The nanobody covered a mixed surface on an HNH endonuclease signature motif containing protein from Enterococcus faecalis: hydrophobic side chains on short helical stretches, a neighboring strand, and loops bearing charged groups. All structures and binding outcomes described here came from computational prediction, and none was measured in an experiment.

Target sequence: MITQERLKELLEYNPETGQFTNKILRGRLKVGAFAGTLRSDGYIQIRLDKKAYYAQQLAFLYMTGKLPEEVDHINRVRSDNRWVNLRESNRQENSRNRKS

Starting nanobody sequence: QVQLQESGGGLVQAGGSLRLSCAGSGRTSSIYTMAWFRQAPGKEREFVSSIQRDGSIIVYRDSVKGRFTIARDNAANAVYLQMNSLKPEDTAVYYCAAKLVGVKDLYWGQGTQVTVSS

This is the structural model for those sequences.
């Protein structure tokens, strides 16, 4: 699993906008380019060091140093990864939020 | 709706301290995250600190870690920012923000000016 230090070497996270940008050249992505792709389920996915991560998990790792199992979007917009919109959740709470 | 009112800003010399307060009113039961942001003239607004409802997740931007302390009083629907060891680069308008469950946008206060002279 990626560490906070490695994450901060690769990406800059803007807690205001929820966006990650590249700090280094990675594949076809230039420095400063937005990182991540929108999944069909509405989540943003970012690949780092040959592994895929949810952007909201990376935001938590970036801001707190811990990689959570699950992250809930407080406004229920799955692509809105602004820091104040994220909370750590347990499996039971995530199931209820998905059931709408 | 929710309304937020900041207070406690002012002029202070470098090395000094200020305590900001933000009081929430209206439909405050849905507030989950309260946060402080700041904006210096000519710069983009930046995140300073946040605290979630149960107080278990507290985060600071790196440049204020160890100097600023956020605290929350859910009974008073208030958040506070104790700012110690202030530097001229902390000069900005400080805004309180609240993130409500199920609401797309943040609610913002009107801001309070903090000026740190060298």

Residues were numbered sequentially along each chain, without an antibody numbering scheme. In the starting model, the binder's Thr33, Lys99 and Leu106 gathered around target Val84, while CDR2 met target Trp83 and the strand containing Leu86 and Arg87. Framework residues reached target Pro15, Glu16 and Met63. Each design made a single replacement in the running best, initially this starting nanobody, and was compared with it.

## Design 1: position 100

The CDR3 replacement p.Leu100Trp improved predicted binding and became the running best. Like leucine, the tryptophan only grazed target Ile74. Elsewhere, binder Trp108 gained contact with target Glu16, while Phe37 left target Val84, Ile57 left target Trp83, and Gly102 lost its backbone hydrogen bond to target Ile74. These shifts did not clearly explain the gain.

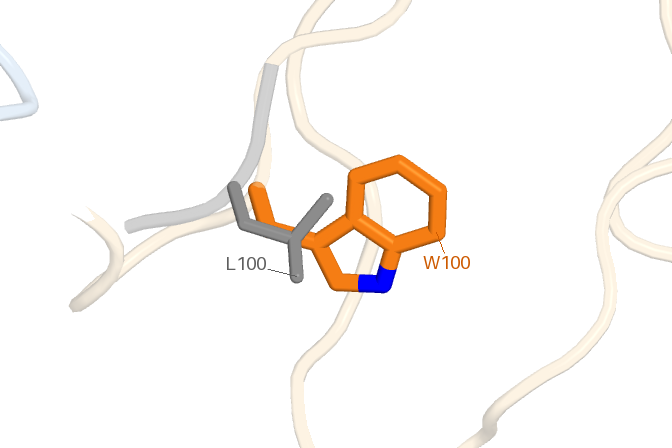
Close-up of p.Leu100Trp, with the old side chain gray and the new one orange; target residues, blue in these close-ups, lay too far away to be drawn. Each close-up shows one of several predicted models, with close polar atoms joined by dashes; the text counts only contacts that most of the models share.

## Design 2: position 101

With p.Val101Tyr, also in CDR3, predicted binding was reduced. Valine had brushed target Ile74 and Arg87, and tyrosine added only a glancing approach to Arg76. The larger ring may have been harder to accommodate while offering no close packing in return.

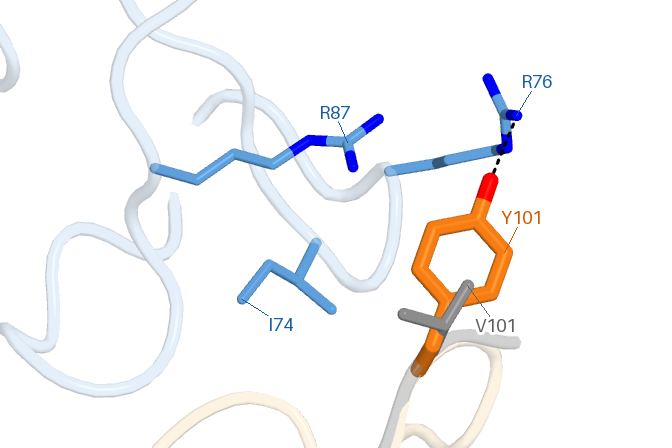
The replacement p.Val101Tyr, with target Ile74, Arg76 and Arg87.

## Design 3: position 57

In CDR2, p.Ile57Glu brought a predicted loss. Isoleucine had lain loosely beside target Thr64, Trp83 and Glu88. Glutamate rested against target Phe60 and formed a salt bridge with Lys66, but also came near the negatively charged Glu88. Repulsion, together with the cost of shedding water from a carboxylate, probably outweighed the new ion pair.

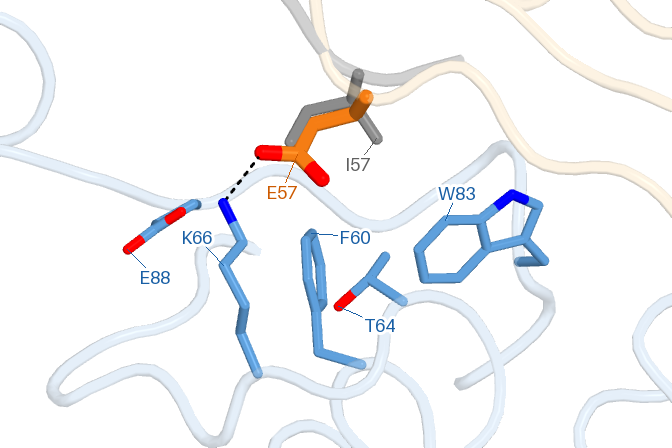
The replacement p.Ile57Glu among target Phe60, Thr64, Lys66, Trp83 and Glu88.

## Design 4: position 106

The design carrying p.Leu106Trp in CDR3 was far inferior by the score. Leucine had sat against target Val84, whereas the tryptophan variant could not be placed reliably on the target. A rigid indole was plausibly too large for this space, although no dependable contacts were available to confirm it.

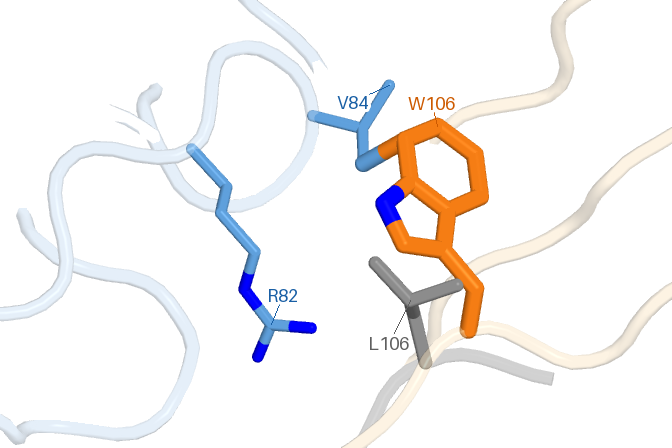
Close-up of p.Leu106Trp, with target Arg82 and Val84.

## Design 5: position 33

A large predicted loss followed the CDR1 replacement p.Thr33Val. Threonine had leaned on target Val84, and with valine the binding arrangement became uncertain. The two residues are nearly the same shape, but valine has a methyl group in place of the hydroxyl, which suggested that polarity mattered here despite the hydrophobic neighbor.

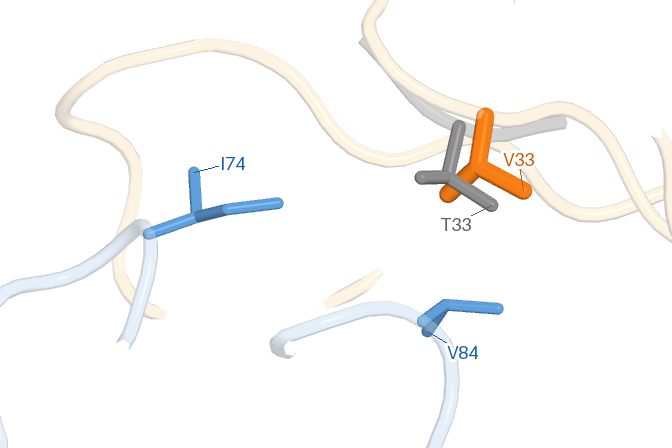
The replacement p.Thr33Val beside target Ile74 and Val84.

## Design 6: position 106

Predicted binding was essentially unchanged by p.Leu106Met, and leucine stayed in the running best. Methionine preserved the contact with target Val84 and also reached Arg82. A flexible hydrophobic chain of about leucine's size apparently fitted, though its extra reach brought no evident benefit.

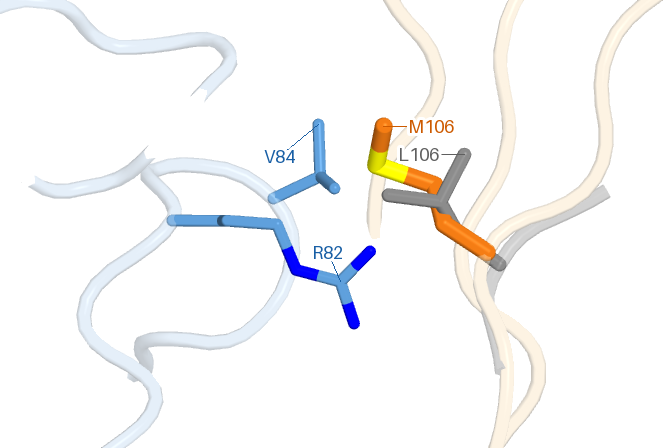
The replacement p.Leu106Met, with target Arg82 and Val84.

## Design 7: position 32

The CDR1 replacement p.Tyr32Phe left predicted binding about the same and was not kept. Phenylalanine lay against target Ile74 and Arg87 as tyrosine had, and binder Val101 drew closer to Ile74. The tyrosine hydroxyl therefore seemed dispensable.

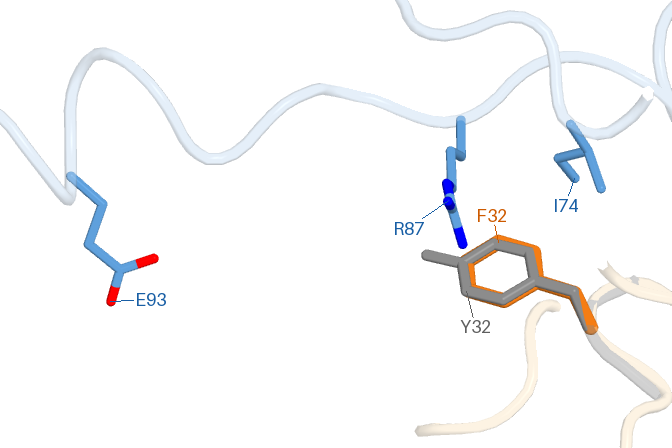
Close-up of p.Tyr32Phe, with target Ile74, Arg87 and Glu93.

## Design 8: position 32

The replacement p.Tyr32Met reduced predicted binding. Methionine engaged the same target residues as tyrosine, Ile74 and Arg87, so the contacts alone gave no reason for the decline.

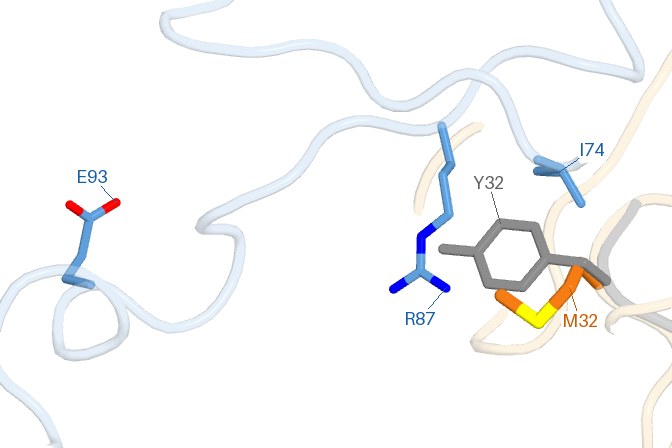
The replacement p.Tyr32Met near target Ile74, Arg87 and Glu93.

## Design 9: position 33

With p.Thr33Asn came a predicted gain, and the running best now held Asn33 alongside Trp100. Asparagine kept threonine's contact with target Val84 and added hydrogen bonds to the backbone of Val84 and Leu86. Binder Ile57 also settled against target Phe60. The short amide, able both to donate and to accept hydrogen bonds, appeared well matched to the target's exposed main chain.

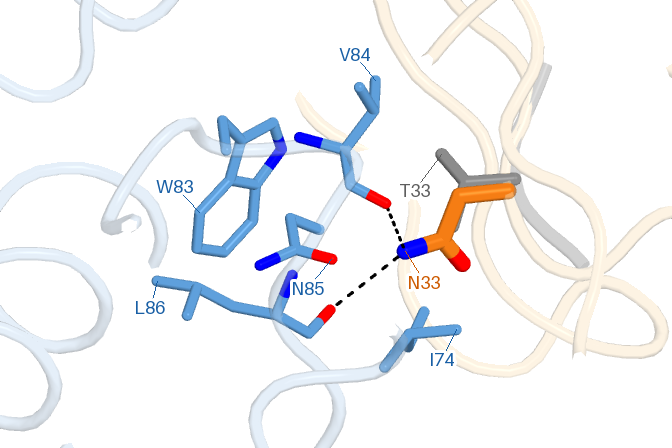
The replacement p.Thr33Asn, with target Ile74, Trp83, Val84, Asn85 and Leu86.

## Design 10: position 33

Predicted binding was sharply reduced by p.Asn33Glu. Where asparagine had bonded to the backbone of target Val84 and Leu86, glutamate yielded no trustworthy model of the complex. It is longer, charged and normally unable to donate a hydrogen bond from its side chain, all plausible handicaps beside backbone carbonyls.

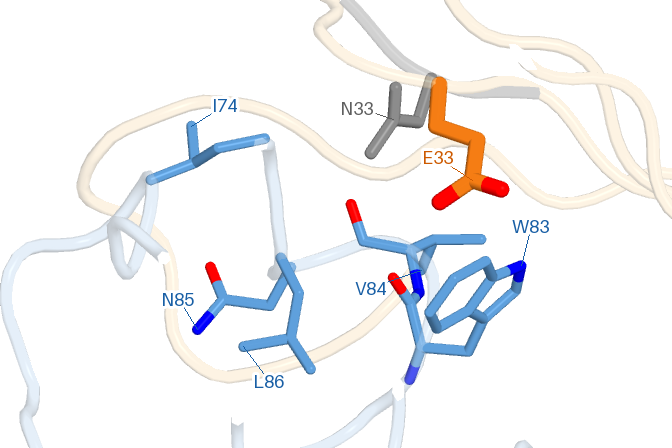
The p.Asn33Glu variant laid onto the earlier design's pose, with target Ile74, Trp83, Val84, Asn85 and Leu86.

## Design 11: position 106

The design with p.Leu106Ile was superior by the score, and Ile106 joined Asn33 and Trp100 in the running best. Leucine by this stage touched both target Arg82 and Val84, and isoleucine did likewise, while binder Ile57 lost contact with target Phe60. Branching nearer the backbone may have given a better fit at the same volume, but the contacts did not establish this.

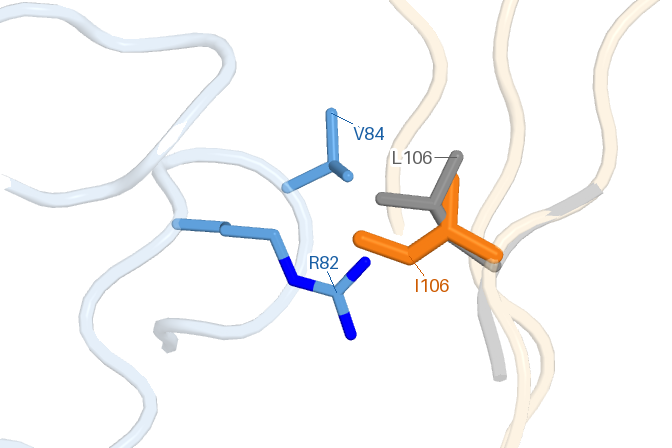
Close-up of p.Leu106Ile, with target Arg82 and Val84.

## Design 12: position 34

In CDR1, p.Met34Ile made no appreciable difference to predicted binding, and methionine was retained. Both residues were only marginally in contact with target Val84. This position usually points into a nanobody's core, which might explain why a conservative exchange mattered little to the interface.

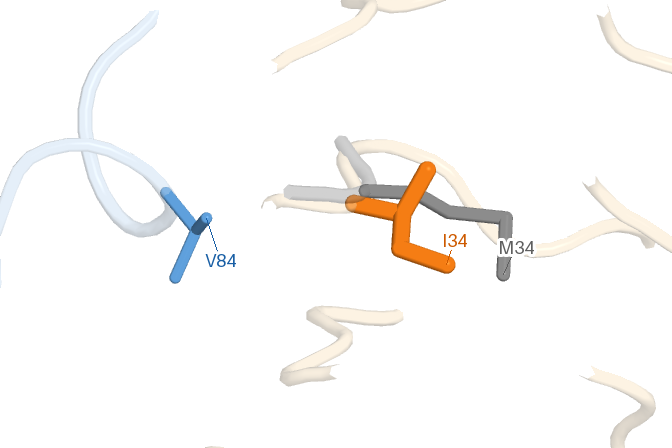
The replacement p.Met34Ile, with target Val84.

## Design 13: position 32

After p.Tyr32Glu, predicted binding was effectively unchanged, so tyrosine remained. Glutamate maintained the contacts with target Ile74 and Arg87 and added a salt bridge to the arginine. Competition from water often leaves such ion pairs worth little, and this one seemed to offer no net advantage.

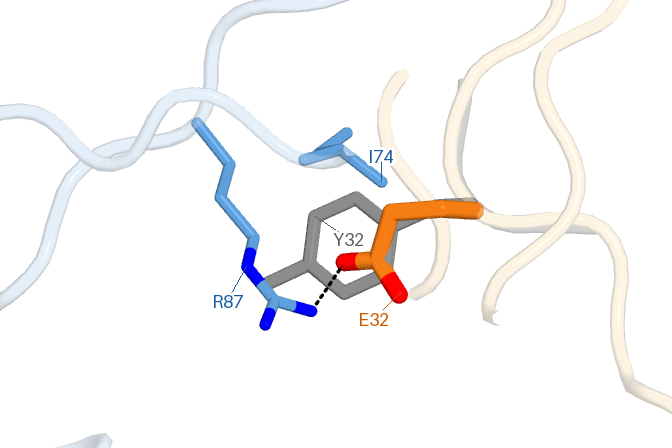
The replacement p.Tyr32Glu beside target Ile74 and Arg87.

## Design 14: position 59

The CDR2 replacement p.Val59Tyr produced a large predicted loss. Valine had rested on target Met63; tyrosine instead met Phe60, Thr64 and Trp83 and hydrogen-bonded to Glu88. Binder Lys104 gained a backbone hydrogen bond with target Arg82, but binder Gln52 lost its bond to the backbone of target Leu86. The ring may have pushed CDR2 out of position, at a cost its new contacts could not repay.

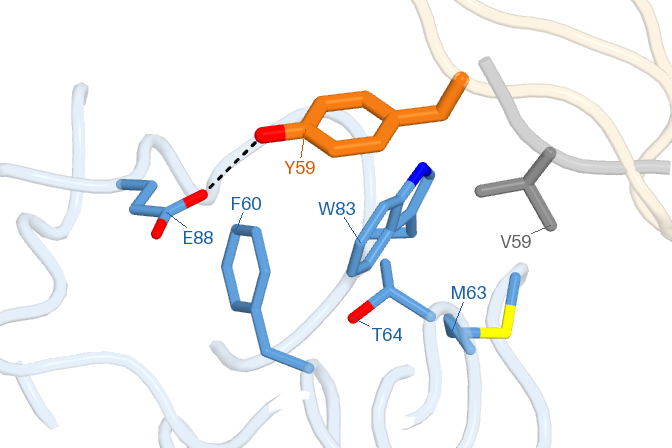
The replacement p.Val59Tyr among target Phe60, Met63, Thr64, Trp83 and Glu88.

## Design 15: position 35

With p.Ala35Leu at the end of CDR1, the design was far inferior by the score. Alanine had scarcely reached target Val84. Leucine made firm contact with it, but binder Lys99 parted from target Asn75. The added bulk probably crowded the binder residues already surrounding Val84.

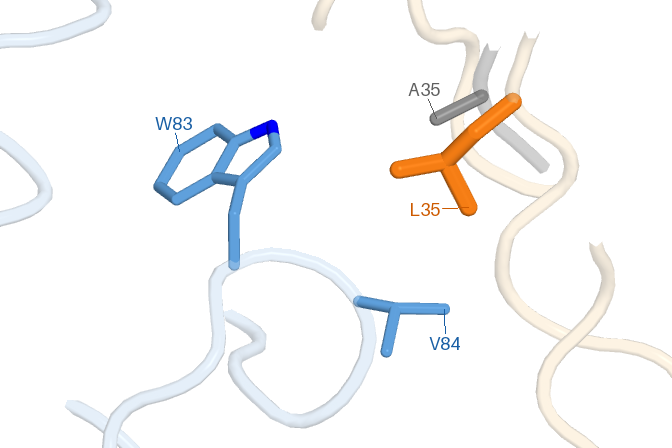
Close-up of p.Ala35Leu, with target Trp83 and Val84.

## Design 16: position 32

The replacement p.Tyr32Ser left predicted binding roughly level and was not adopted. Serine only skimmed target Ile74 and Arg87, against which tyrosine had lain closely. Packing at this position thus seemed to contribute little, and the earlier loss with methionine could not be blamed simply on removal of the ring.

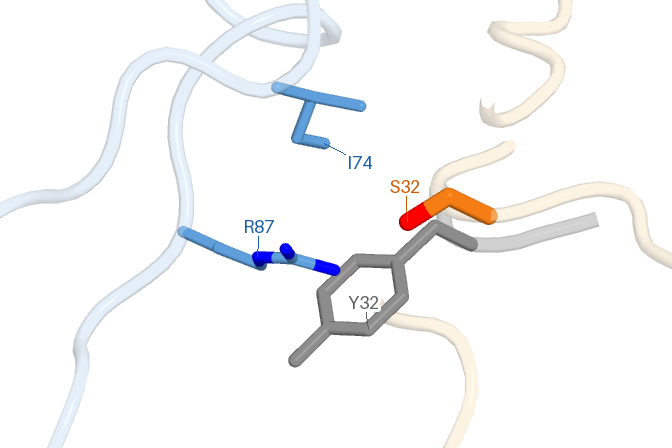
The replacement p.Tyr32Ser, with target Ile74 and Arg87.

## Design 17: position 99

In CDR3, p.Lys99Pro reduced predicted binding. Proline retained lysine's contacts with target Ile74, Val84 and Asn85 but missed Asn75. The decline came even though binder Arg45 gained packing against target Glu16, Val101 closed on target Ile74, and Gly102 recovered its backbone hydrogen bond to Ile74. Proline's shorter reach or its constraint on the loop could have been responsible.

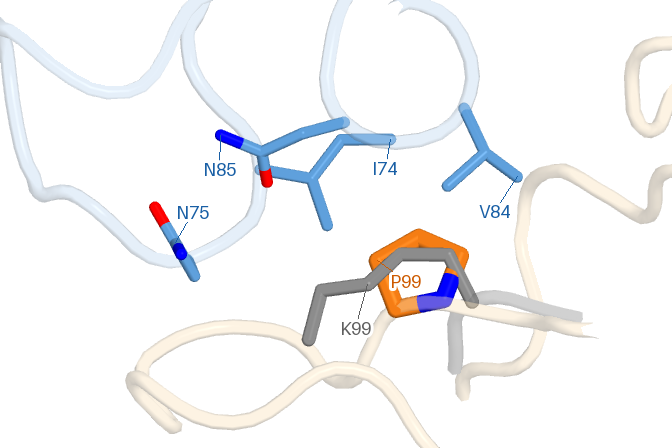
The replacement p.Lys99Pro near target Ile74, Asn75, Val84 and Asn85.

## Design 18: position 33

The replacement p.Asn33Leu greatly reduced predicted binding. Leucine still touched target Val84, but its side chain could not make asparagine's hydrogen bonds to the Val84 and Leu86 backbone. Binder Gln52 also lost its bond to target Leu86, and Lys99 left target Asn75. New packing of binder Arg45 against target Glu16 and a salt bridge from binder Asp62 to target Lys8 did not compensate. As with valine, a nonpolar group presumably left the target's backbone without a partner.

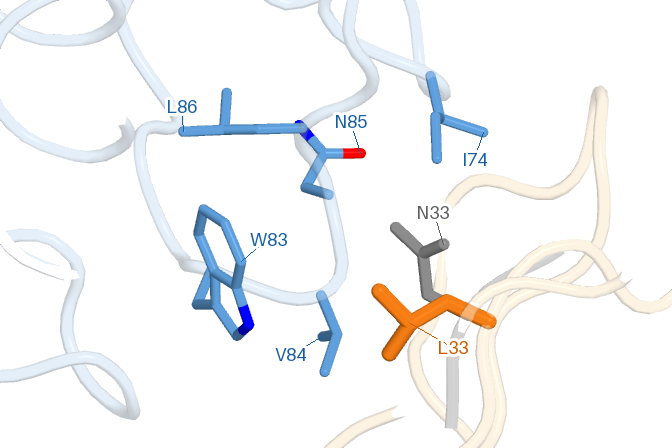
Close-up of p.Asn33Leu, with target Ile74, Trp83, Val84, Asn85 and Leu86.

## The resulting nanobody

The best design overall combined p.Leu100Trp, p.Thr33Asn and p.Leu106Ile. It was far superior to the starting nanobody by the score, and its interface was predicted with confidence.

Final sequence: QVQLQESGGGLVQAGGSLRLSCAGSGRTSSIYNMAWFRQAPGKEREFVSSIQRDGSIIVYRDSVKGRFTIARDNAANAVYLQMNSLKPEDTAVYYCAAKWVGVKDIYWGQGTQVTVSS

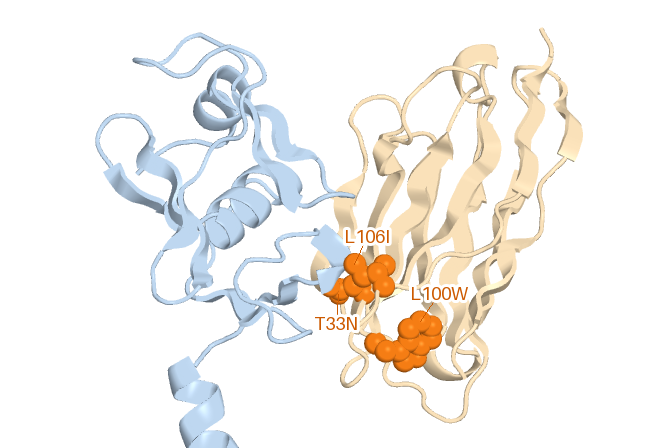
The whole final complex, with the target pale blue, the binder pale orange and the side chains that differ from the start shown as orange spheres.

## What the predictions favored

The modelled interface centered on target Val84 and the backbone beside it. At binder position 33, the predictions favored a short, neutral, polar side chain, with asparagine best and valine, leucine and glutamate all strongly disfavored. Position 106 called for a medium-sized hydrophobic residue against target Arg82 and Val84, preferably isoleucine. Lysine was preferred to proline at position 99, where it spanned target Ile74, Asn75, Val84 and Asn85. Tryptophan was favored over leucine at position 100, for no reason evident in its own contacts.

Around this center, binder Ser50 hydrogen-bonded to target Trp83, Gln52 bonded to the backbone of target Leu86, and the compact Val59 covered target Met63. Framework residues Phe37, Arg45, Phe47 and Trp108 together engaged target Pro15, Glu16 and Met63. Of these supporting positions, only 59 was varied. Position 32 tolerated aromatic, acidic and small polar residues, though not methionine.

The predictions argued against added bulk at positions 35, 59, 101 and 106, and against an acidic residue at position 57 near target Glu88. Extra contacts and salt bridges did not by themselves improve predicted binding. What the models favored was close-fitting side chains around target Val84 and polar partners for the adjoining backbone.